A computed study of a three-helix minibinder on a STAS/SEC14 domain-containing protein

The target is a STAS/SEC14 domain-containing protein from Eubacteriales, and the binder is an 83-residue minibinder built from three helices. Everything below, structures and the effects of mutations alike, was computed with a structure prediction model and not measured, so whether any of these designs really binds is unknown.

Target sequence: MKRIKDKFESEYDDIQLAINKKSFELNYNGGTIWCEHLDGMGINDQEVIAKFKGDLSKMMRPSVSSNVIINLDETKITESISNEIVEGLVGDNKRLRKVAFVGVDKKHYSLFKKIHNYSGAIVEFFDDYEKAKEWVL

Starting design: SVDIDALTTEEEAVREFRELLRRVLRRYVREEGEELGEEVEEEIEEIVEDLAYRFQDAWRRARSPEERRELVRRVFSVLLRLQ

Predicted starting complex, target first:
Amino acid sequence: MKRIKDKFESEYDDIQLAINKKSFELNYNGGTIWCEHLDGMGINDQEVIAKFKGDLSKMMRPSVSSNVIINLDETKITESISNEIVEGLVGDNKRLRKVAFVGVDKKHYSLFKKIHNYSGAIVEFFDDYEKAKEWVL
Amino acid sequence: SVDIDALTTEEEAVREFRELLRRVLRRYVREEGEELGEEVEEEIEEIVEDLAYRFQDAWRRARSPEERRELVRRVFSVLLRLQ
Repeated sequence: MKRIKDKFESEYDDIQLAINKKSFELNYNGGTIWCEHLDGMGINDQEVIAKFKGDLSKMMRPSVSSNVIINLDETKITESISNEIVEGLVGDNKRLRKVAFVGVDKKHYSLFKKIHNYSGAIVEFFDDYEKAKEWVL
Repeated sequence: SVDIDALTTEEEAVREFRELLRRVLRRYVREEGEELGEEVEEEIEEIVEDLAYRFQDAWRRARSPEERRELVRRVFSVLLRLQ
């Protein structure tokens, strides 16, 4: 009974990641944006942290955009999630220029604004993903 | 062939997702040298319904027609690559 799903696991994962908005870099005439898709992940903080940490090495490559959108819409933000995101974004590899958060409750704003204090990146909060994209450019 | 930009309703998008994924899975099974018997088709349908449920949920969570088009394009580009 597990034969197809086990042998199809890599392809199943690719489809599931596409459904869940695989993180990637967008290129526009006015600049580039790293789009970190952590949205729609519900209450599973281990899955959110694992996805973010797996994406972090790509996001922090010197050739990848210094403008970042973190989409957390429809994802419950725990202390563990917020600490991992702050630590990852202010790490020693790269200086980010702008960080836009989408779907973050106001109670988390002060913690995420510490990214500015630690790294100098300009931090802003949005309910609308398209407005975040406009602001970061 | 599928006109991705014509998939503007939930019903159409989910139906085409199921159909394309079934073709992908059936081709995969045949390339592995297996016959499409009743037990294999049941396992295919289990995978199809699981991923279709997830796709439908993502469709419903999208906040604009543009987000829905982006979802369809990126998901279907993966399915077409696997076909």

In the predicted complex, all three binder helices touch the target. From helix 1, Phe17 packs on target Ile15, Val24 and Leu25 on Phe8, Tyr28 on Lys7 and Phe8, and Val29 on Ile4. Helix 2 adds Ile47 against Ile4 and Lys5, Leu51 against Tyr12 and Ile15, and hydrogen bonds from Asp50 and Arg54 to Tyr12. Helix 3 lays Leu71, Val75, Val78 and Leu79 along Ala18, Ile19, Asp14 and Ile15, while Arg74 reaches the backbone of Ala18. This design was the first current lead.

Carrying Y28Q/A58F, the mutant is probably a weaker binder than the current lead, which was kept. Tyr28, on helix 1, had packed on target Lys7 and Phe8 and hydrogen-bonded to the backbone of Lys7; Ala58, on helix 2, only grazed Ile19. The model did not settle the mutant into a trustworthy pose, so its new contacts can't be read. Glutamine lacks tyrosine's aromatic ring, which may matter beside Phe8, but the two mutations were not separated.

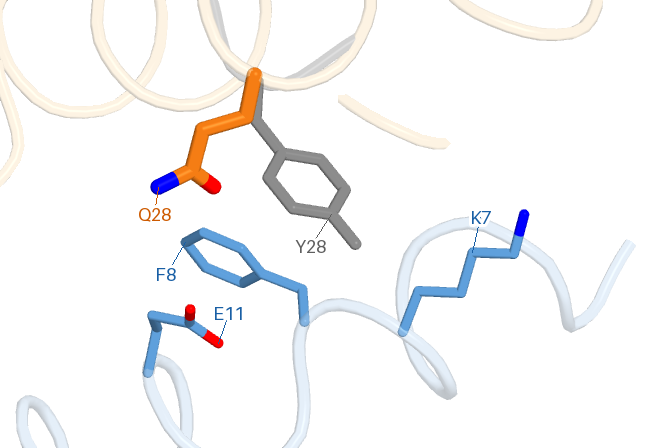
Close-up of Y28Q, laid onto the earlier design's pose, with the old side chain gray, the new one orange, and target residues Lys7, Phe8 and Glu11 blue. In every panel, a dashed line is a polar contact in that particular model; the text goes by what most predictions agree on, which may be fewer bonds.

The Y28R mutant was built from the current lead. Toward the target, it is predicted to be neither stronger nor weaker, and the lead stayed in place. Arg28 packed on target Phe8 and Glu11 and formed a salt bridge with Glu11, in place of tyrosine's contacts with Lys7. The pose shifted, and Val24 and Leu25 came off Phe8 while Val29 and Glu32 moved onto it. The new charge pairing may have made up for the lost aromatic ring.

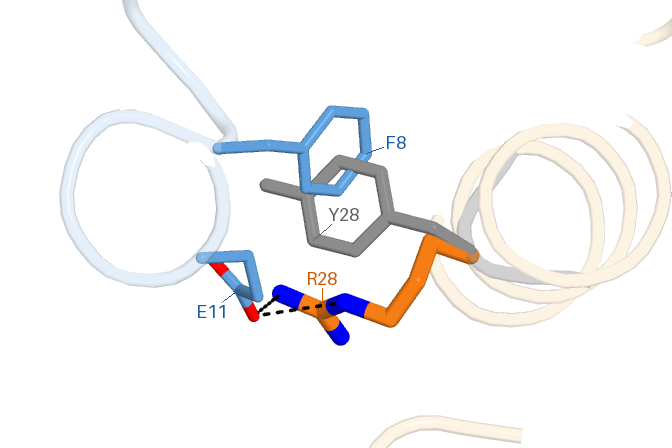
Close-up of Y28R, with the old binder laid onto the new pose, near target residues Phe8 and Glu11.

Y28Q/E34D is expected to weaken binding, and the lead was unchanged. Glu34, in the loop between helices 1 and 2, had no steady contact with the target at this stage, whereas Tyr28 still held Lys7 and Phe8. Again no reliable pose emerged. Glutamine offers neither the ring of tyrosine nor the charge of arginine, a plausible reason for the loss, though E34D may have contributed.

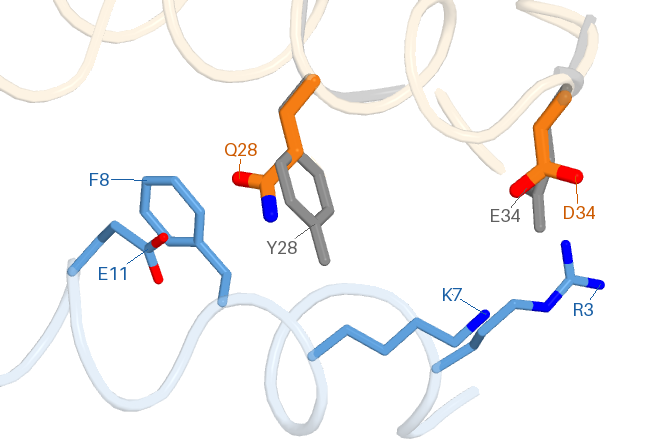
Close-up of Y28Q/E34D, laid onto the earlier design's pose, near target residues Arg3, Lys7, Phe8 and Glu11.

Carrying E43Q, the mutant is probably no different a binder from the current lead, which was kept. Glu43 sits on helix 2, where it packed on target Ile4 and hydrogen-bonded to that residue's backbone. Gln43 did both as well, and Val40 also came to rest on Ile4. The side chains are nearly the same size, and the negative charge seems to have counted for little here.

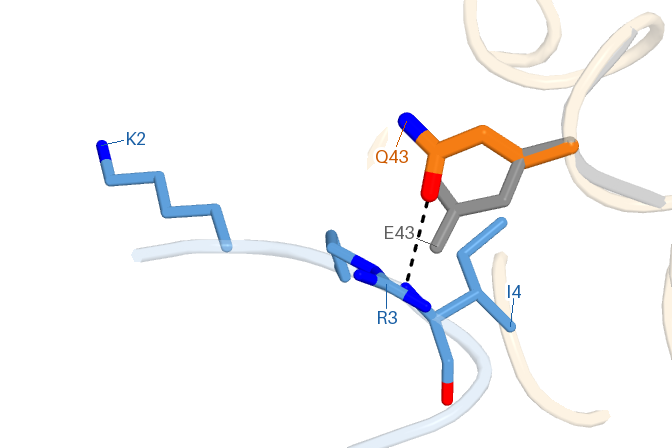
Close-up of E43Q, with the old binder laid onto the new pose, near target residues Lys2, Arg3 and Ile4.

The E70S mutant was built from the current lead. Toward the target, it is predicted to be much the stronger binder, and it became the new lead. Glu70, on helix 3, had sat close to target Glu130, like charge near like. Ser70 instead hydrogen-bonded to Asp39 and packed on Asp39 and Glu74. The pose shifted, and three neighboring arginines gained salt bridges: Arg69 with Glu74, Arg73 with Asp73, and Arg74 with Asp39. Removing a negative charge from an acidic neighborhood probably helped.

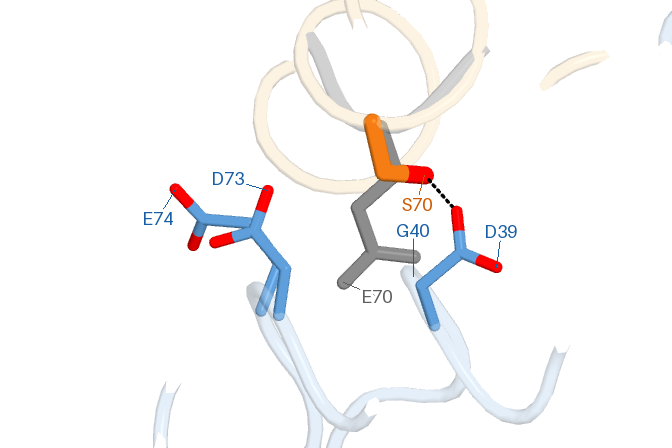
Close-up of E70S, with the old binder laid onto the new pose, near target residues Asp39, Gly40, Asp73 and Glu74.

R73N is expected to weaken binding sharply, so the E70S design remained the lead. Arg73, on helix 3, had formed salt bridges with target Asp73 and Glu74. Asn73 kept only a marginal contact with Asp73 and Tyr129. Asparagine is shorter and uncharged, so it can't replace those salt bridges, which is the likely cause.

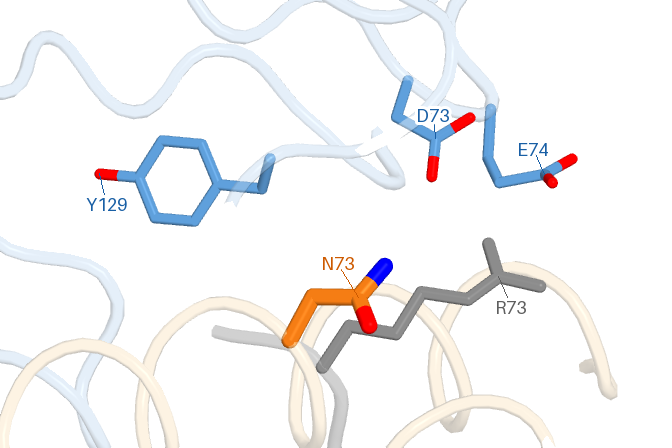
Close-up of R73N near target residues Asp73, Glu74 and Tyr129.

Carrying R74H, the mutant is probably a far weaker binder than the current lead, which stood. Arg74, one position along helix 3, had hydrogen-bonded to the backbone of target Ala18 and Ile19, packed on Ala18, Lys21 and His37, and paired with Asp39. His74 kept only His37 and Asp39, through hydrogen bonds and packing. Histidine is shorter than arginine and less reliably charged, which probably explains the loss, even though Arg81 gained a salt bridge with Asp14.

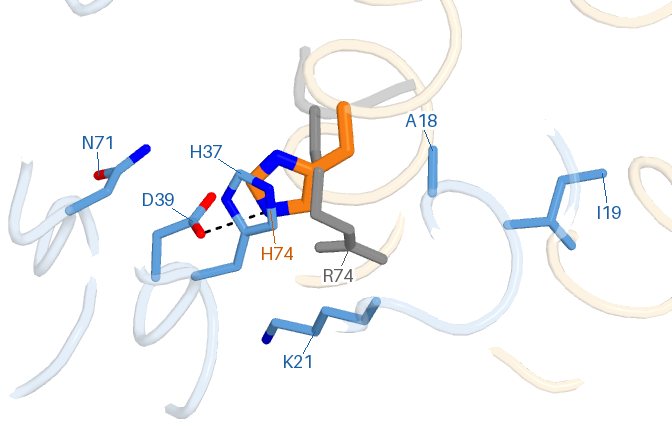
Close-up of R74H near target residues Ala18, Ile19, Lys21, His37, Asp39 and Asn71.

The S70R mutant was built from the current lead. Toward the target, it is predicted to be much the weaker binder, and it was not carried forward. Arg70 did form salt bridges with target Asp39 and Glu74, where Ser70 had made a hydrogen bond and light packing. But Arg69 lost its salt bridge with Glu74, and Arg73 lost the one with Asp73. A third large, positive side chain probably competed with its neighbors for the same acids.

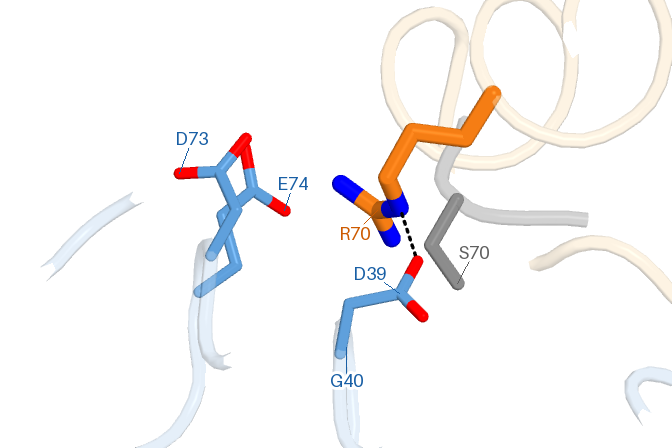
Close-up of S70R near target residues Asp39, Gly40, Asp73 and Glu74.

S1G/E43Y is expected to improve binding, and this double mutant became the new lead. Residue 1, at the binder's loose N-terminus, touched nothing before or after. On helix 2, Glu43 had packed on target Ile4; Tyr43 packed on Lys5 and Phe8 instead. Tyr28 also gained packing and a hydrogen bond with Glu11, while Ile47 let go of Ile4 and Lys5. Tyrosine's ring suits a place beside Phe8, a likely source of the gain, although S1G was not tested separately.

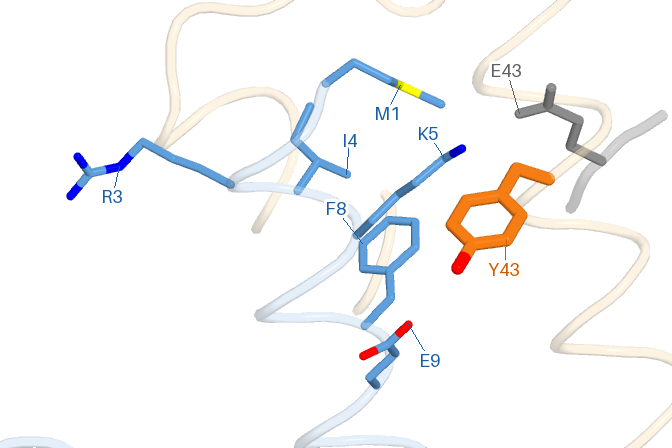
Close-up of E43Y near target residues Met1, Arg3, Ile4, Lys5, Phe8 and Glu9.

Carrying I4L, the mutant is probably a weaker binder than the current lead, which was kept. Binder residue 4 is in the N-terminal loop and met no target residue as either isoleucine or leucine. Elsewhere, Val29 came off target Phe8 and Glu32 lost its salt bridge with Arg3, while Tyr43 gained Ile4 and Arg54 gained Ile19. These mixed changes don't clearly explain the result.

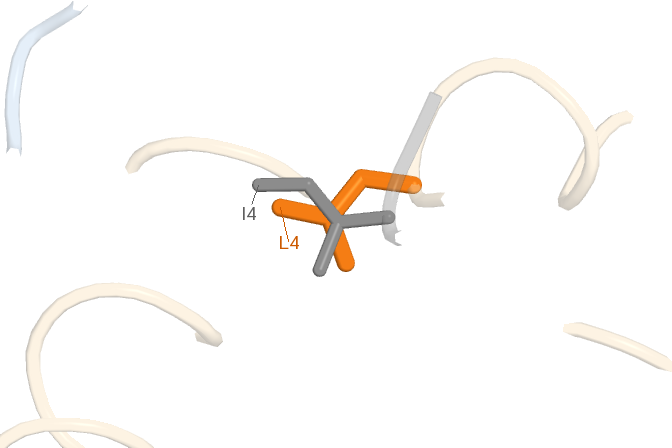
Close-up of I4L, where no target residue is close enough to be drawn.

The Y43F/R54E mutant was built from the current lead. Toward the target, it is predicted to be much the weaker binder, and the lead held. Both positions are on helix 2. Phe43 packed on target Met1, Ile4 and Lys5 but no longer on Phe8, and Glu54 exchanged Arg54's hydrogen bond with Tyr12 for one with Gln16. Tyr28 also lost its packing on Glu11. R54E reverses a charge, which may have hurt, but the two mutations can't be told apart.

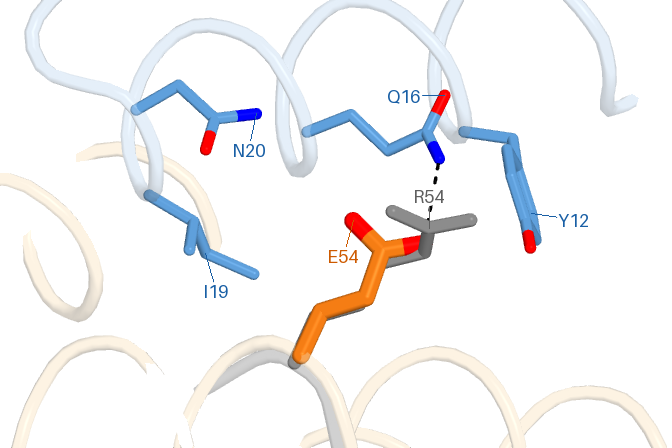
Close-up of R54E near target residues Tyr12, Gln16, Ile19 and Asn20.

E34W/L51I/R54K is expected to weaken binding greatly, and the lead was unchanged. In the loop, Glu34 had by now come to hydrogen-bond to the backbone of target Met1 and pack on Ile4; Trp34 scarcely reached Met1. On helix 2, Ile51 kept Tyr12 but lost Ile15 and Gln16, and Lys54 hydrogen-bonded to Gln16 instead of Tyr12. Tryptophan can't replace glutamate's charged, polar end, one possible reason among three mutations.

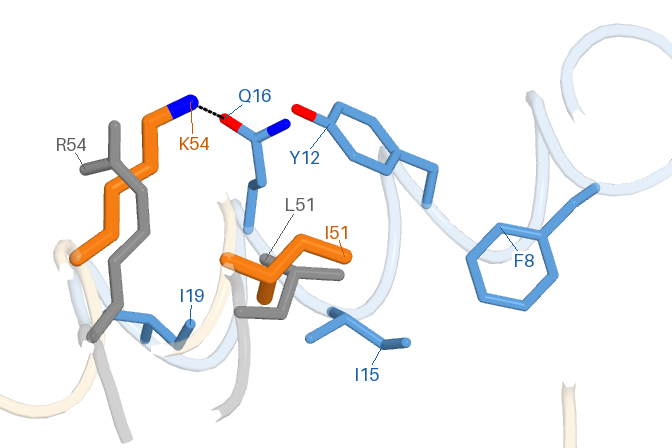
Close-up of L51I/R54K near target residues Phe8, Tyr12, Ile15, Gln16 and Ile19.

Carrying E39W/R73Q, the mutant is probably a weaker binder than the current lead, which was kept. On helix 2, Trp39 packed on target Met1 just as Glu39 had. On helix 3, Gln73 hydrogen-bonded to Asp73 and packed on Tyr129, but the salt bridges of Arg73 with Asp73 and Glu74 were gone. The loss of positive charge is the likelier reason, in keeping with R73N, though E39W may have played a part.

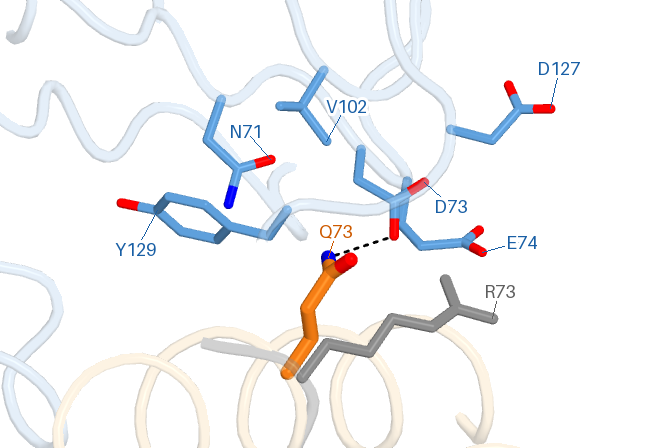
Close-up of R73Q near target residues Asn71, Asp73, Glu74, Val102, Asp127 and Tyr129.

The L82S mutant was built from the current lead. Toward the target, it is predicted to be neither stronger nor weaker, and it was not carried forward. Leu82, in the C-terminal loop, had only brushed target Glu11, and Ser82 touched nothing steadily. There was probably little contact to lose.

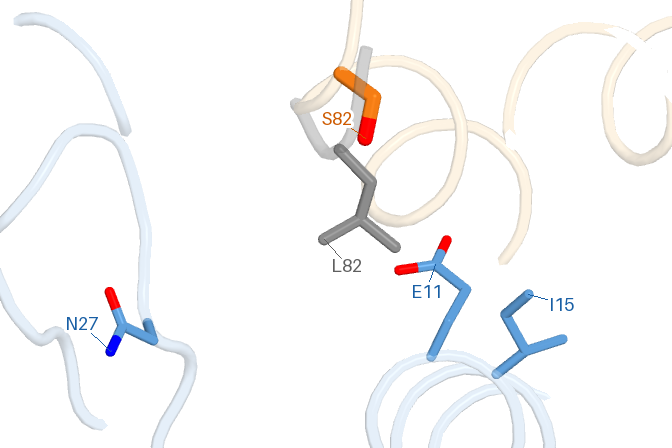
Close-up of L82S near target residues Glu11, Ile15 and Asn27.

L51M/A58I is expected to weaken binding greatly, so the lead stayed. On helix 2, Met51 kept leucine's packing on target Tyr12, Ile15 and Gln16, and Ile58 packed on Ile19, which Ala58 had hardly reached. Against that, Glu34 lost its hydrogen bond to the backbone of Met1, and Asp50 and Val78 lost packing on Tyr12 and Asp14. So large a drop isn't explained by these contacts.

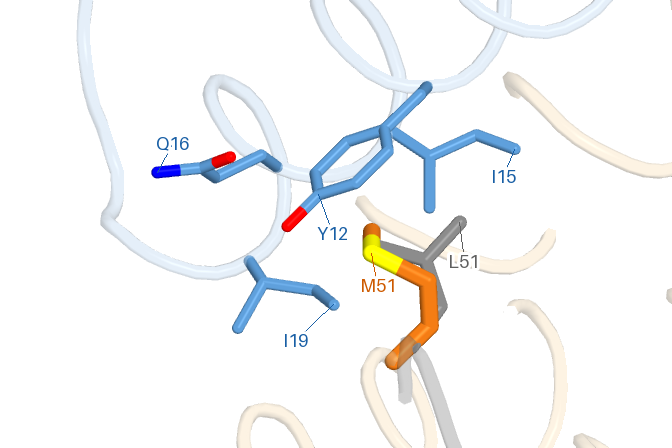
Close-up of L51M near target residues Tyr12, Ile15, Gln16 and Ile19.

Carrying V2I/I4L/F17W, the mutant is probably a stronger binder than the current lead, and it took over as lead. Residues 2 and 4, in the N-terminal loop, stayed clear of the target. On helix 1, Trp17 packed on target Ile15 as Phe17 had. Glu31 gained a salt bridge with Lys7, while Val29 and Ile44 came off Phe8. Tryptophan's larger ring may suit the greasy Ile15, but the credit can't be assigned; I4L alone had been predicted to do harm.

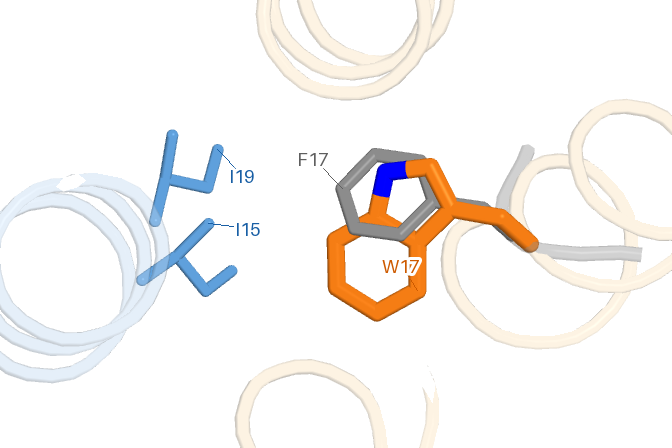
Close-up of F17W near target residues Ile15 and Ile19.

The V29K/L71K/L82F mutant was built from the current lead. Toward the target, it is predicted to be much the weaker binder, and the lead was retained. Val29, on helix 1, had packed on target Ile4; Leu71, on helix 3, lay at the edge of Ile19; Leu82, in the C-terminal loop, packed on Glu134. The model gave no dependable pose for the mutant. Two lysines in place of greasy side chains may be the trouble, but the three mutations were not separated.

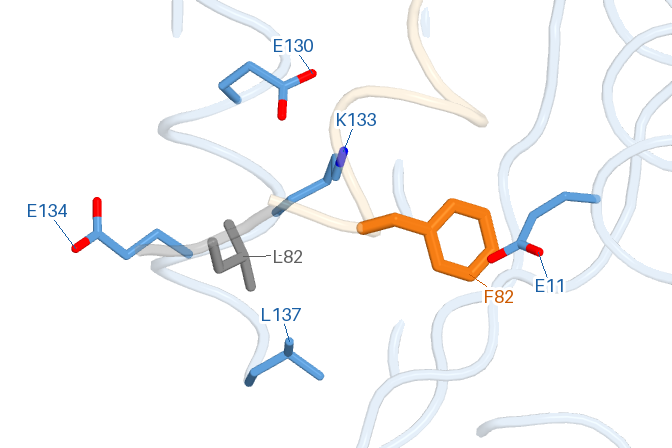
Close-up of L82F, laid onto the earlier design's pose, near target residues Glu11, Glu130, Lys133, Glu134 and Leu137.

E66N/S70H/S77D is expected to weaken binding greatly, and the lead was kept. All three positions are on helix 3. Glu66 had packed on target Glu74, Ser70 had held Asp39 and Glu74, and Ser77 had packed on Tyr129 and hydrogen-bonded to Glu130 and Lys133. No trustworthy pose came out. Asp77 would put a negative charge near Glu130, a possible reason, but any of the three could be to blame.

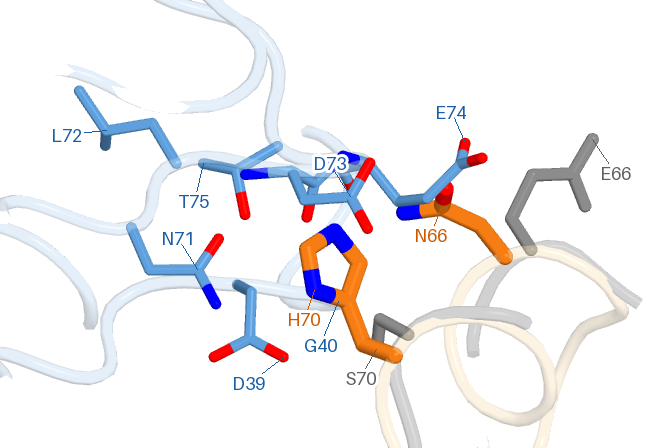
Close-up of S70H/E66N, laid onto the earlier design's pose, near target residues Asp39, Gly40, Asn71, Leu72, Asp73, Glu74 and Thr75.

Carrying V24P/R81E, the mutant is probably a far weaker binder than the current lead, which stayed as it was. Residue 24, on helix 1, had no steady contact before or after. In the C-terminal loop, Arg81 had formed a salt bridge with target Glu11 and packed on Tyr28; Glu81 kept Tyr28 and paired with Lys133, but sat near the like-charged Glu130. Proline tends to disrupt helices and R81E reverses a charge, so either could be responsible.

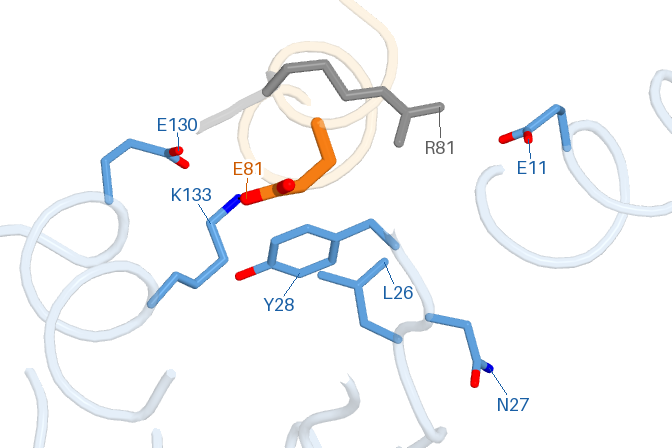
Close-up of R81E near target residues Glu11, Leu26, Asn27, Tyr28, Glu130 and Lys133.

The best design overall is therefore the V2I/I4L/F17W mutant, which also carries E70S, S1G and E43Y. It is predicted to bind far more strongly than the starting design.

Final design: GIDLDALTTEEEAVREWRELLRRVLRRYVREEGEELGEEVEEYIEEIVEDLAYRFQDAWRRARSPEERRSLVRRVFSVLLRLQ

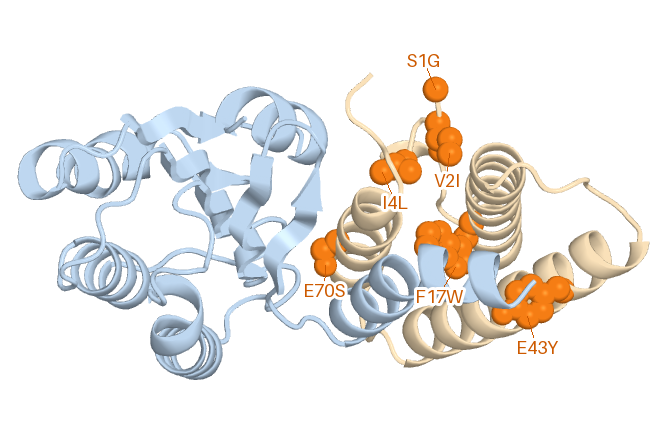
The whole final complex, with the target pale blue, the binder pale orange, and the side chains that differ from the start shown as orange spheres.

What the predictions favor in a binder for this target is a greasy face with a positively charged edge. On helix 3, Arg73 and Arg74 answer the acids Asp39, Asp73 and Glu74. Replacing Arg74 with histidine, or Arg73 with asparagine, cost a great deal, and glutamine at 73 also fared poorly in a pair. Arg69 joins the same network but was never changed. Between them, position 70 favors a small, polar serine: glutamate was much worse, and so was arginine despite its salt bridges. Histidine there failed only in company.

Along helices 1 and 2, the target's Phe8, Tyr12 and Ile15 call for greasy or aromatic side chains, such as Trp17, Leu25 and Leu51. Position 28 accepted tyrosine or arginine about equally, while glutamine did badly in both pairs. Position 43 tolerated glutamate or glutamine, and tyrosine came with a gain. Even close substitutes for Leu51 appeared only in mutants that lost heavily, so it is best left alone, though its own share is unproven. The same caution covers lysine at 29 or 71, aspartate at 77 and glutamate at 81. Position 82 matters less, since serine there changed little. Above all, the predictions advise against adding negative charge near Glu130 and against giving up the arginines that face the target's acids.